The target is a bacterial DinB-like domain-containing protein.

Target sequence: MTPSAPEALPVLSRTPGTLDALLRGLGSGWTERREGPGTWSPREVVGHLLDAERVNWLPRLRAILHGDGVFPPFDRSAHLETYREWTLDDLLDAFAAERTRSLDELAGFRLSPADLERQGTHPEFGTVTAGQLLATWAVHDLDHLVQITRTMAGGSREAVGPWRAYLRVLENGDG

Starting nanobody, numbered sequentially along the chain: QVQLQESGGGLVQPGGSLRLSCAASGTTLSRKALGWYRQAPGKERELVASIYAKDFAIYAESVEGRFTISRDNVKNTLYLQMNSLKPEDTAMYYCRDYRSNSWGQGTQVTVSS

Folding the sequences together gives this model.
Amino acid sequence: MTPSAPEALPVLSRTPGTLDALLRGLGSGWTERREGPGTWSPREVVGHLLDAERVNWLPRLRAILHGDGVFPPFDRSAHLETYREWTLDDLLDAFAAERTRSLDELAGFRLSPADLERQGTHPEFGTVTAGQLLATWAVHDLDHLVQITRTMAGGSREAVGPWRAYLRVLENGDG
Amino acid sequence: QVQLQESGGGLVQPGGSLRLSCAASGTTLSRKALGWYRQAPGKERELVASIYAKDFAIYAESVEGRFTISRDNVKNTLYLQMNSLKPEDTAMYYCRDYRSNSWGQGTQVTVSS
């Protein structure tokens, strides 16, 4: 059963508070960790979430509902330059504000079950639906929370000593 | 406690200009995510403009190029400069602090000949 828009909303609405509670006030020893060269720190992941919030989710939904259904391309790494000098607090505040704006706009569409079946064209995946887009939006939040927590935990791999054997988040630190 | 007070509304002819102000107390506006919203009679409240850290701003399509959001950190005041006003801009205008979810009481803008 494909999740409906009402099922995605509770997750989407909680992500800003979850990020705030997890990250605000931590030192850079946690928030600037990387799993390796070319990967993102937790601060940069929040920047990615902010950029996607501005240019990905609702622009694509509008294309399905009011446009030709063709999704604009999304530069997954643009945030590294756009928000280079923003602090983590700046990014957390902006993301929360943008999510509020996004959810206000989403509610204003008053999507019906039929609207969720309407199709768009993803540049890589081809035909997709509005329902799939909304479900992906919520899961994308969760996927990046995993990335953030995995990156934070990984930087303490040596510090936890023998307990490393019990911590699933550290099992993939070799790869 | 965050308190917001709008001012600067009024009656203006089409093509005219107004500058709205939002004075804040109980917080500083520097770097905060803030917005201007408006509500026309019989319509839902809609976003007009938002401003973020580094004064990064976004605008509703209907006002882009005509309106400018800004803030003065010394006066602790958010502004909306409205140029080339149209009858469609007639509404009650509100400022909002996203973090505290605080709103002002609004200031009326009426554009008519």

All structures and effects described here come from computation, not from experiment.

The first variant combines R31P and I58P. In the starting binder, Arg31 in CDR1 forms a salt bridge with target Asp90, and Ile58 in CDR2 rests against target Arg101. Predicted affinity is lower, so the starting design remains the running best. The variant has no reliably modelled binding position. Proline removes the charge at one site and restricts the backbone at both, and either effect could be responsible.

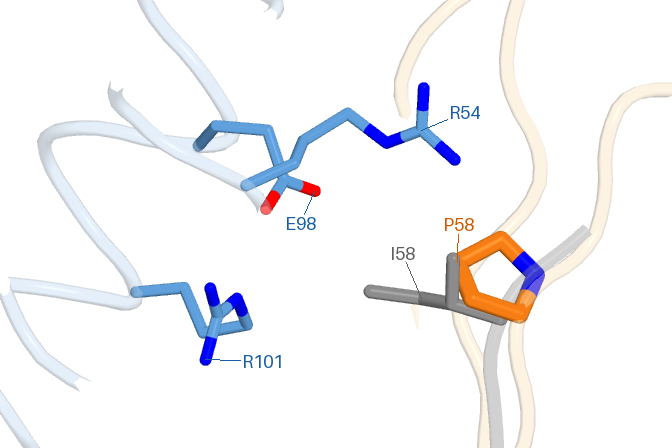
I58P beside target Arg54, Glu98 and Arg101, with the old side chain in gray, the new one in orange and the target's residues in blue. Dashes in these pictures mark polar contacts in a single prediction; the text counts only contacts that most of the models share.

R31G with F56W replaces the same arginine along with CDR2's Phe56, which lies against target Arg54 and Trp86. The pair is predicted to bind more weakly and is dropped. No dependable complex emerges, but glycine cannot keep the salt bridge, and tryptophan may be too bulky for its site.

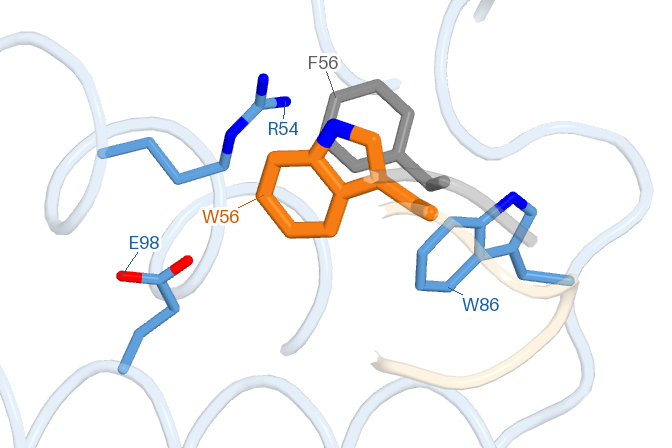
F56W with target Arg54, Trp86 and Glu98.

R96I and R99G remove two positive charges from CDR3. Binder Arg96 pairs with target Asp104, while binder Arg99 pairs with target Asp20 and sits near the like-charged target Arg24. The predicted effect is strongly negative, and neither edit is kept. The binder's placement becomes uncertain, possibly because it relies on attraction to those aspartates.

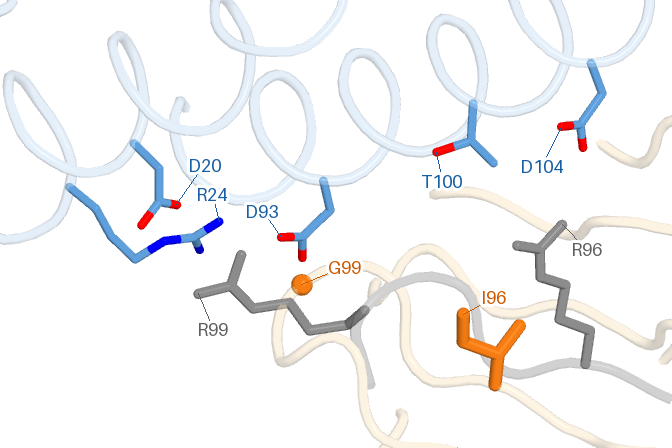
R96I and R99G with target Asp20, Arg24, Asp93, Thr100 and Asp104.

R31T comes with A53N, changing the partner of target Asp90 and a small CDR2 residue tucked against target Trp86 and Asp90. The modelled interface deteriorates sharply, leaving the running best unchanged. There is no trustworthy structure to inspect, though a lost charge and a larger polar group in a close contact are both plausible costs.

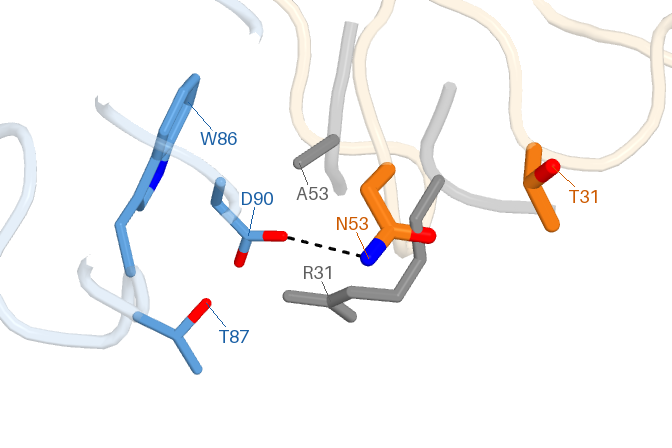
R31T and A53N near target Trp86, Thr87 and Asp90.

R31M and Y98L put aliphatic side chains in place of binder Arg31, paired with target Asp90, and CDR3's Tyr98, which touches target Ala97. Predicted affinity is lower, and the variant is set aside with its binding geometry unresolved. Every replacement of Arg31 so far has lost, which suggests that its salt bridge matters, although each came with a second edit.

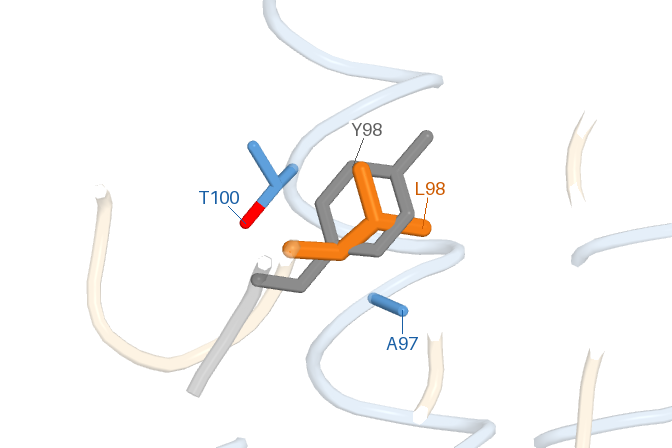
Y98L near target Ala97 and Thr100, with the variant superimposed on the earlier design's pose.

S30K alone alters a CDR1 serine that has no consistent contact with the target. Predicted affinity is essentially unchanged, and the serine stays. The lysine finds no lasting partner either, so extra positive charge seems to offer little at this spot.

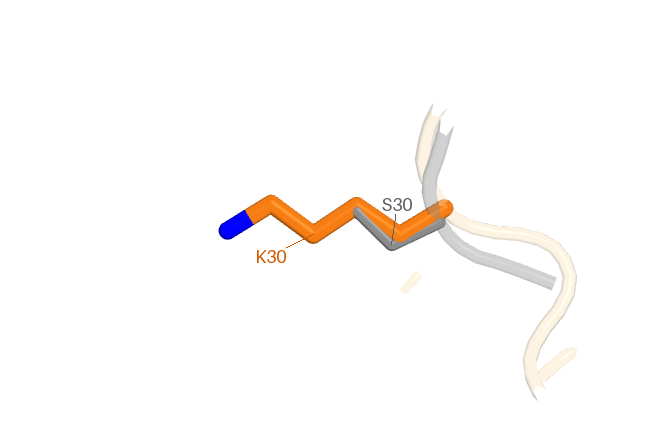
S30K, with no target residue near enough to be drawn.

Y59E and Y98W change two binder tyrosines: Tyr59 in CDR2, which makes no regular target contact, and Tyr98, which lies on target Ala97. The modelled interface improves, and this variant becomes the running best. Binder Trp98 covers target Thr100 as well as Ala97, while Glu59 still has no partner. Elsewhere, binder Phe56 gains target Thr82 and binder Ile58 gains target Arg54. A broader ring spanning a turn of helix is a likely explanation, but the two edits are not separated.

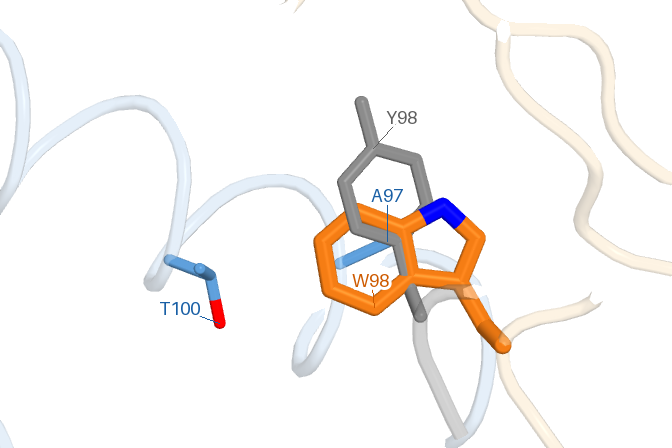
Y98W with target Ala97 and Thr100.

On that background, A33S and S50T slightly enlarge two small residues. Ala33 in CDR1 touches target Asp93, and Ser50 in CDR2 hydrogen-bonds to target Glu98. The variant is predicted to bind much more weakly and is discarded. Ser33 only grazes target Ala94 and Ala97, and Thr50 hardly reaches Glu98, although binder Lys54 gains contact with target Glu85. In this setting, the new side chains apparently fail to settle against the helix.

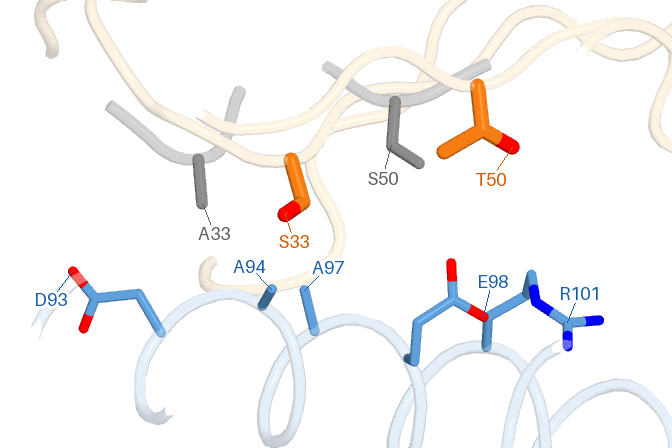
A33S and S50T along target Asp93, Ala94, Ala97, Glu98 and Arg101.

A33S is next paired with E59Y, replacing the alanine on target Asp93 and restoring tyrosine where binder Glu59 has no stable contact. Predicted affinity is far lower, so the running best stands. The binder cannot be placed with confidence, and contacts do not reveal whether the serine, the reversion or their combination is responsible.

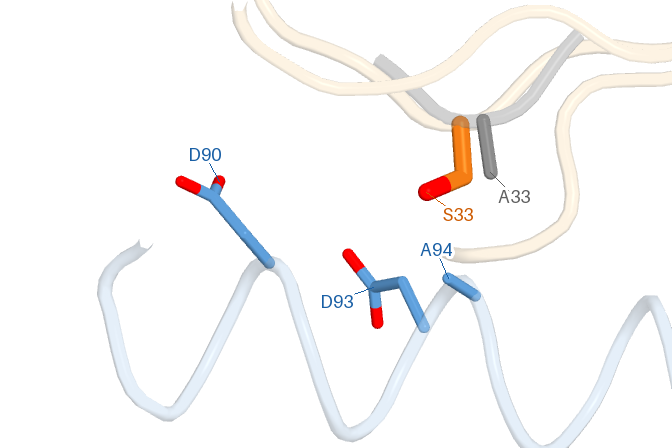
A33S with target Asp90, Asp93 and Ala94.

Another variant joins A33S to Y52H. Binder Ala33 touches target Asp93, while Tyr52 in CDR2 lies across target Trp86, Ala94, Ala97 and Glu98 and hydrogen-bonds to that glutamate. The predicted effect is positive, and both edits enter the running best. Ser33 hydrogen-bonds to the backbone of target Ala94. His52 gives up Ala97 but keeps the tyrosine's other contacts, including the hydrogen bond, and binder Lys54 now meets target Trp86. Since Ser33 appeared in two losing variants that retained Tyr52, the smaller ring may be what lets it sit productively.

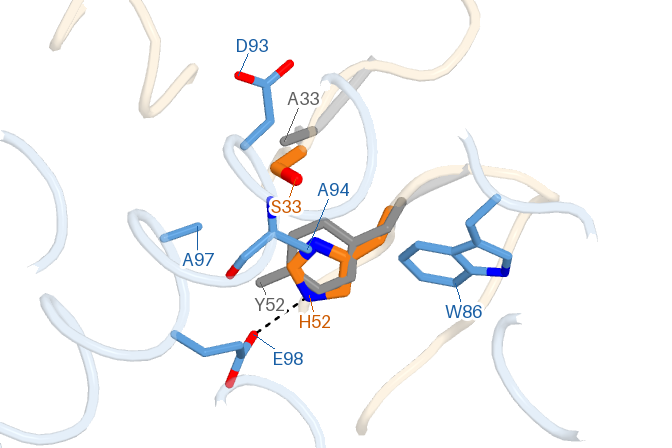
Y52H and A33S with target Trp86, Asp93, Ala94, Ala97 and Glu98.

S50T returns alongside F56M. Binder Ser50 hydrogen-bonds to target Glu98, and binder Phe56 contacts target Arg54, Thr82 and Trp86. This variant is predicted to bind more tightly and takes over as the running best. Thr50 hydrogen-bonds to both Glu98 and Arg101 of the target, while Met56 keeps Arg54 and Trp86 and trades Thr82 for target Tyr83. Binder Ile58 adds a backbone hydrogen bond to Arg101, and binder Arg99 leans on target Asp93, although binder Glu61 approaches the like-charged target Glu105. Flexible methionine may fit the aromatic patch better than a rigid ring. Neither edit is isolated, and the earlier loss with Thr50 suggests that its value depends on its neighbors.

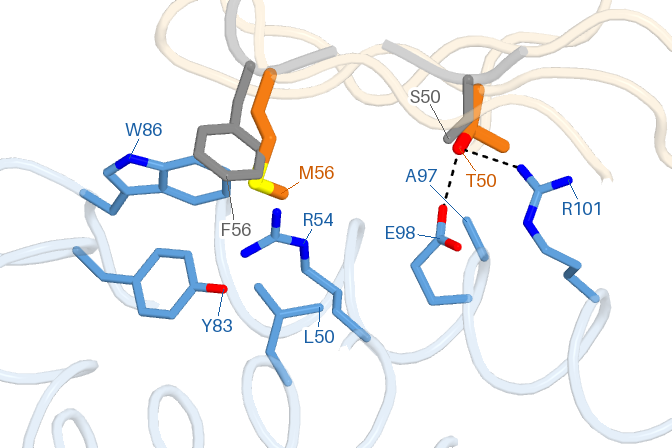
F56M and S50T among target Arg54, Tyr83, Trp86, Glu98 and Arg101.

R31K and R99N alter two salt bridges. Binder Arg31 pairs with target Asp90, and binder Arg99 now pairs with target Asp93, still close to target Arg24. The modelled interface deteriorates greatly, and both arginines are retained. Lys31 and Asn99 make only glancing contact with their aspartates, and binder Lys54 touches target Glu85 but loses its salt bridge to it. Lysine preserves the charge at position 31, so arginine's reach and broad hydrogen-bonding group may matter, though the charge lost at 99 could also account for the result.

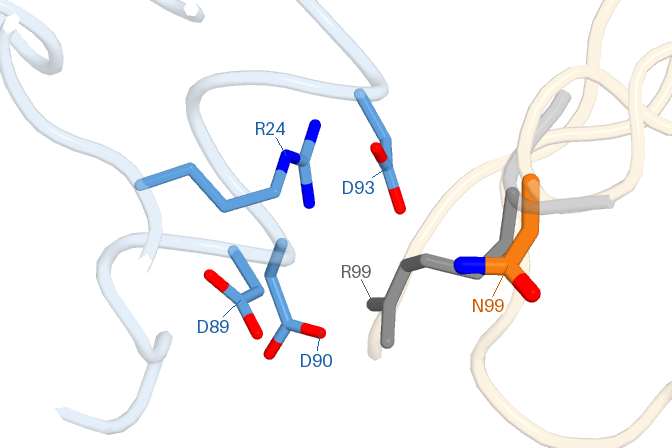
R99N with target Arg24, Asp89, Asp90 and Asp93.

H52Y and A53L enlarge adjacent CDR2 residues. His52 contacts target Trp86, Ala94 and Glu98, and Ala53 sits against target Trp86 and Asp90. Predicted affinity is much lower, and the edits are not carried forward. The binder adopts a different orientation, in which Tyr52 recovers its former contacts but Leu53 has no persistent partner. Leucine may be too large for the alanine's niche, and the variant also puts Tyr52 back with Ser33, a combination seen only in losing variants.

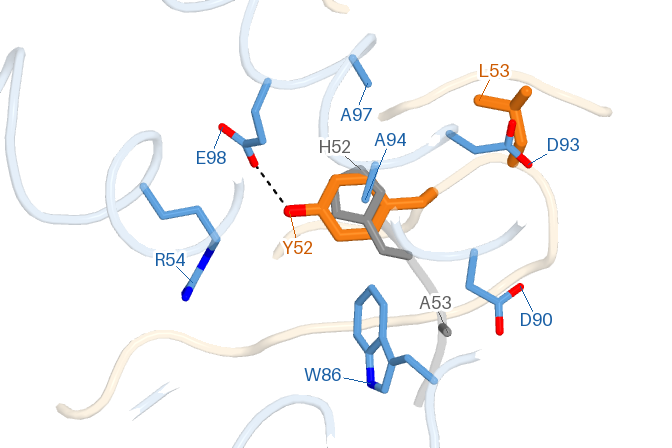
H52Y and A53L with target Trp86, Asp90, Ala94, Ala97 and Glu98.

M56V with R99Q shortens the side chain lying on target Arg54, Tyr83 and Trp86 and neutralizes the partner of target Asp93. The predicted effect is negative by a wide margin, and the running best holds. No credible arrangement is found for the complex. Valine may be too short to span the patch, and glutamine cannot form a salt bridge.

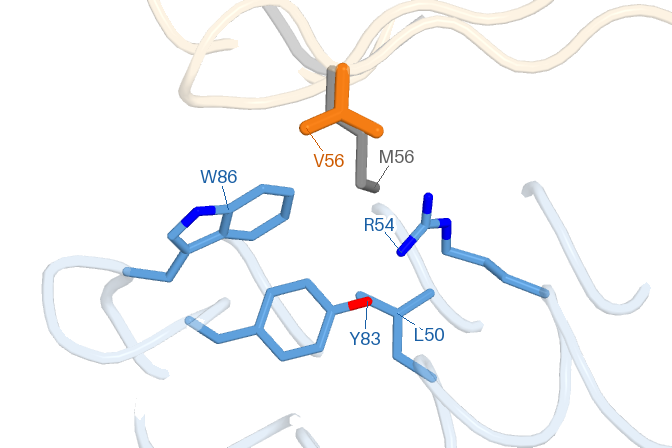
M56V near target Leu50, Arg54, Tyr83 and Trp86, with the variant overlaid on the earlier design's pose.

S33L and M56F change binder Ser33, which touches target Asp93 and bonds to the backbone of target Ala94, and the methionine on target Arg54, Tyr83 and Trp86. The variant is predicted to bind far more weakly and is dropped. Its contacts cannot be assigned reliably. Phenylalanine served at position 56 in earlier running bests, so suspicion falls more on leucine, which adds bulk close to the helix and lacks a hydroxyl.

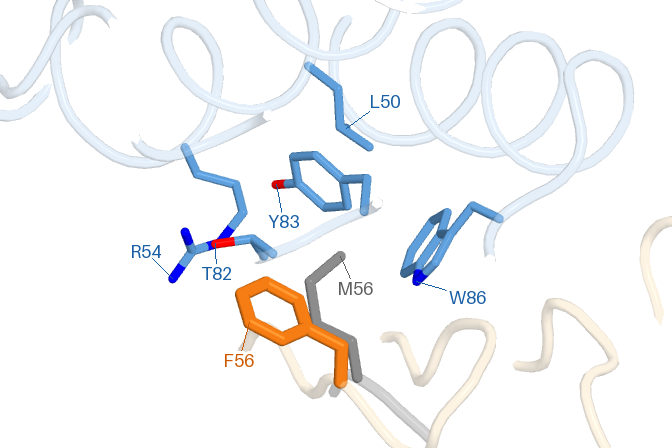
M56F with target Leu50, Arg54, Thr82, Tyr83 and Trp86.

K54D and I58P both fall in CDR2. Lys54 forms a salt bridge with target Glu85 and touches target Trp86. Ile58 contacts target Arg54, Glu98 and Arg101, with a backbone hydrogen bond to the last. The modelled interface deteriorates severely, and neither edit survives. The binding mode is undetermined, but aspartate would be expected to repel Glu85, and proline could distort the backbone that meets Arg101.

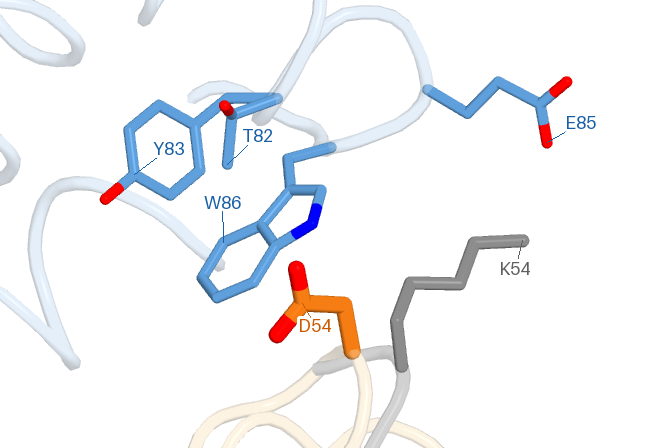
K54D near target Thr82, Tyr83, Glu85 and Trp86, with the variant placed on the earlier design's pose.

A53P is a single edit at the alanine that rests on target Trp86 and Asp90. Predicted affinity is higher, making this the running best. Pro53 keeps both contacts. Binder Tyr37 gains target Thr100, binder Leu47 makes a backbone hydrogen bond to target Asp104, and binder Trp98 reaches target Asp93. Meanwhile, binder Lys54 and Arg99 lose their packing against Trp86 and Asp93, respectively. The gain belongs to proline, whose compact ring may stiffen the loop in a suitable shape while fitting where asparagine and leucine perhaps cannot.

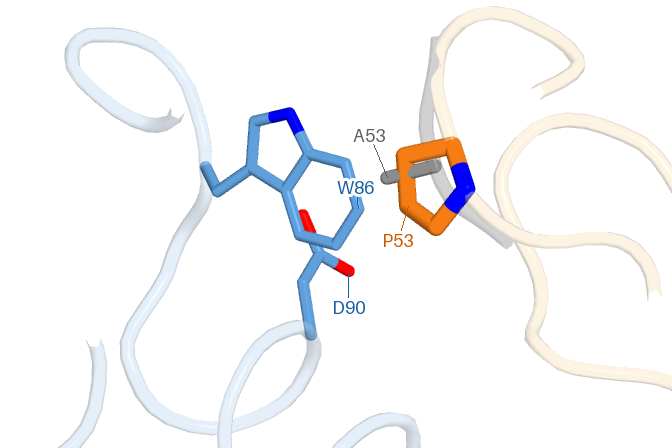
A53P with target Trp86 and Asp90.

I58S puts a small polar residue in place of the isoleucine that contacts target Arg54, Glu98 and Arg101. The predicted effect is about neutral, and Ile58 is retained. Ser58 only brushes Glu98 and Arg101, but binder Glu59 picks up a backbone hydrogen bond to Arg101, which may offset the lost contacts.

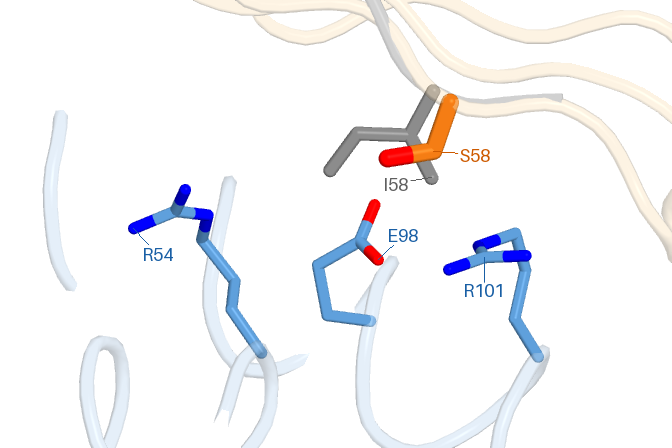
I58S with target Arg54, Glu98 and Arg101.

The best design overall is the A53P variant, which carries A33S, S50T, Y52H, A53P, F56M, Y59E and Y98W. Its predicted affinity is far higher than that of the start, and its interface is modelled with confidence.

Final sequence: QVQLQESGGGLVQPGGSLRLSCAASGTTLSRKSLGWYRQAPGKERELVATIHPKDMAIEAESVEGRFTISRDNVKNTLYLQMNSLKPEDTAMYYCRDWRSNSWGQGTQVTVSS

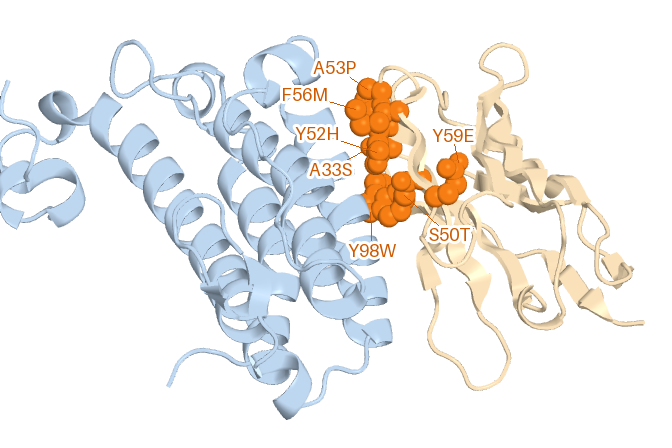
The whole final complex, with the target in pale blue, the binder in pale orange and the side chains that differ from the start as orange spheres.

Against this target, the predictions favor a binder that fits closely along the helix from Asp89 to Glu105 and around the neighboring loop residue Trp86. The acidic part of this surface calls for long, positive side chains: binder Arg31 for target Asp90, binder Arg99 for target Asp90 and Asp93, and binder Lys54 for target Glu85.

At the center, the favored binder residues are modest in size and polar. Ser33 lies close to the helix, His52 bonds to target Glu98, and Thr50 bonds to target Glu98 and Arg101. They appear to depend on their surroundings and are best considered together. Around target Trp86, the predictions prefer a compact, rigid proline at binder position 53 and support a flexible methionine at 56. Binder Trp98 supplies a broad ring over target Ala97, and framework Tyr37 and Leu47 extend the interface to target Thr100, Arg101 and Asp104. Binder position 30 tolerates lysine, and 58 tolerates serine.

The predictions argue against replacing the binder's salt-bridging residues, placing leucine at 33 or 53, combining Tyr52 with Ser33, and putting proline at 58. Each of these cautions comes from variants with paired edits, so the cost of any single change remains an inference.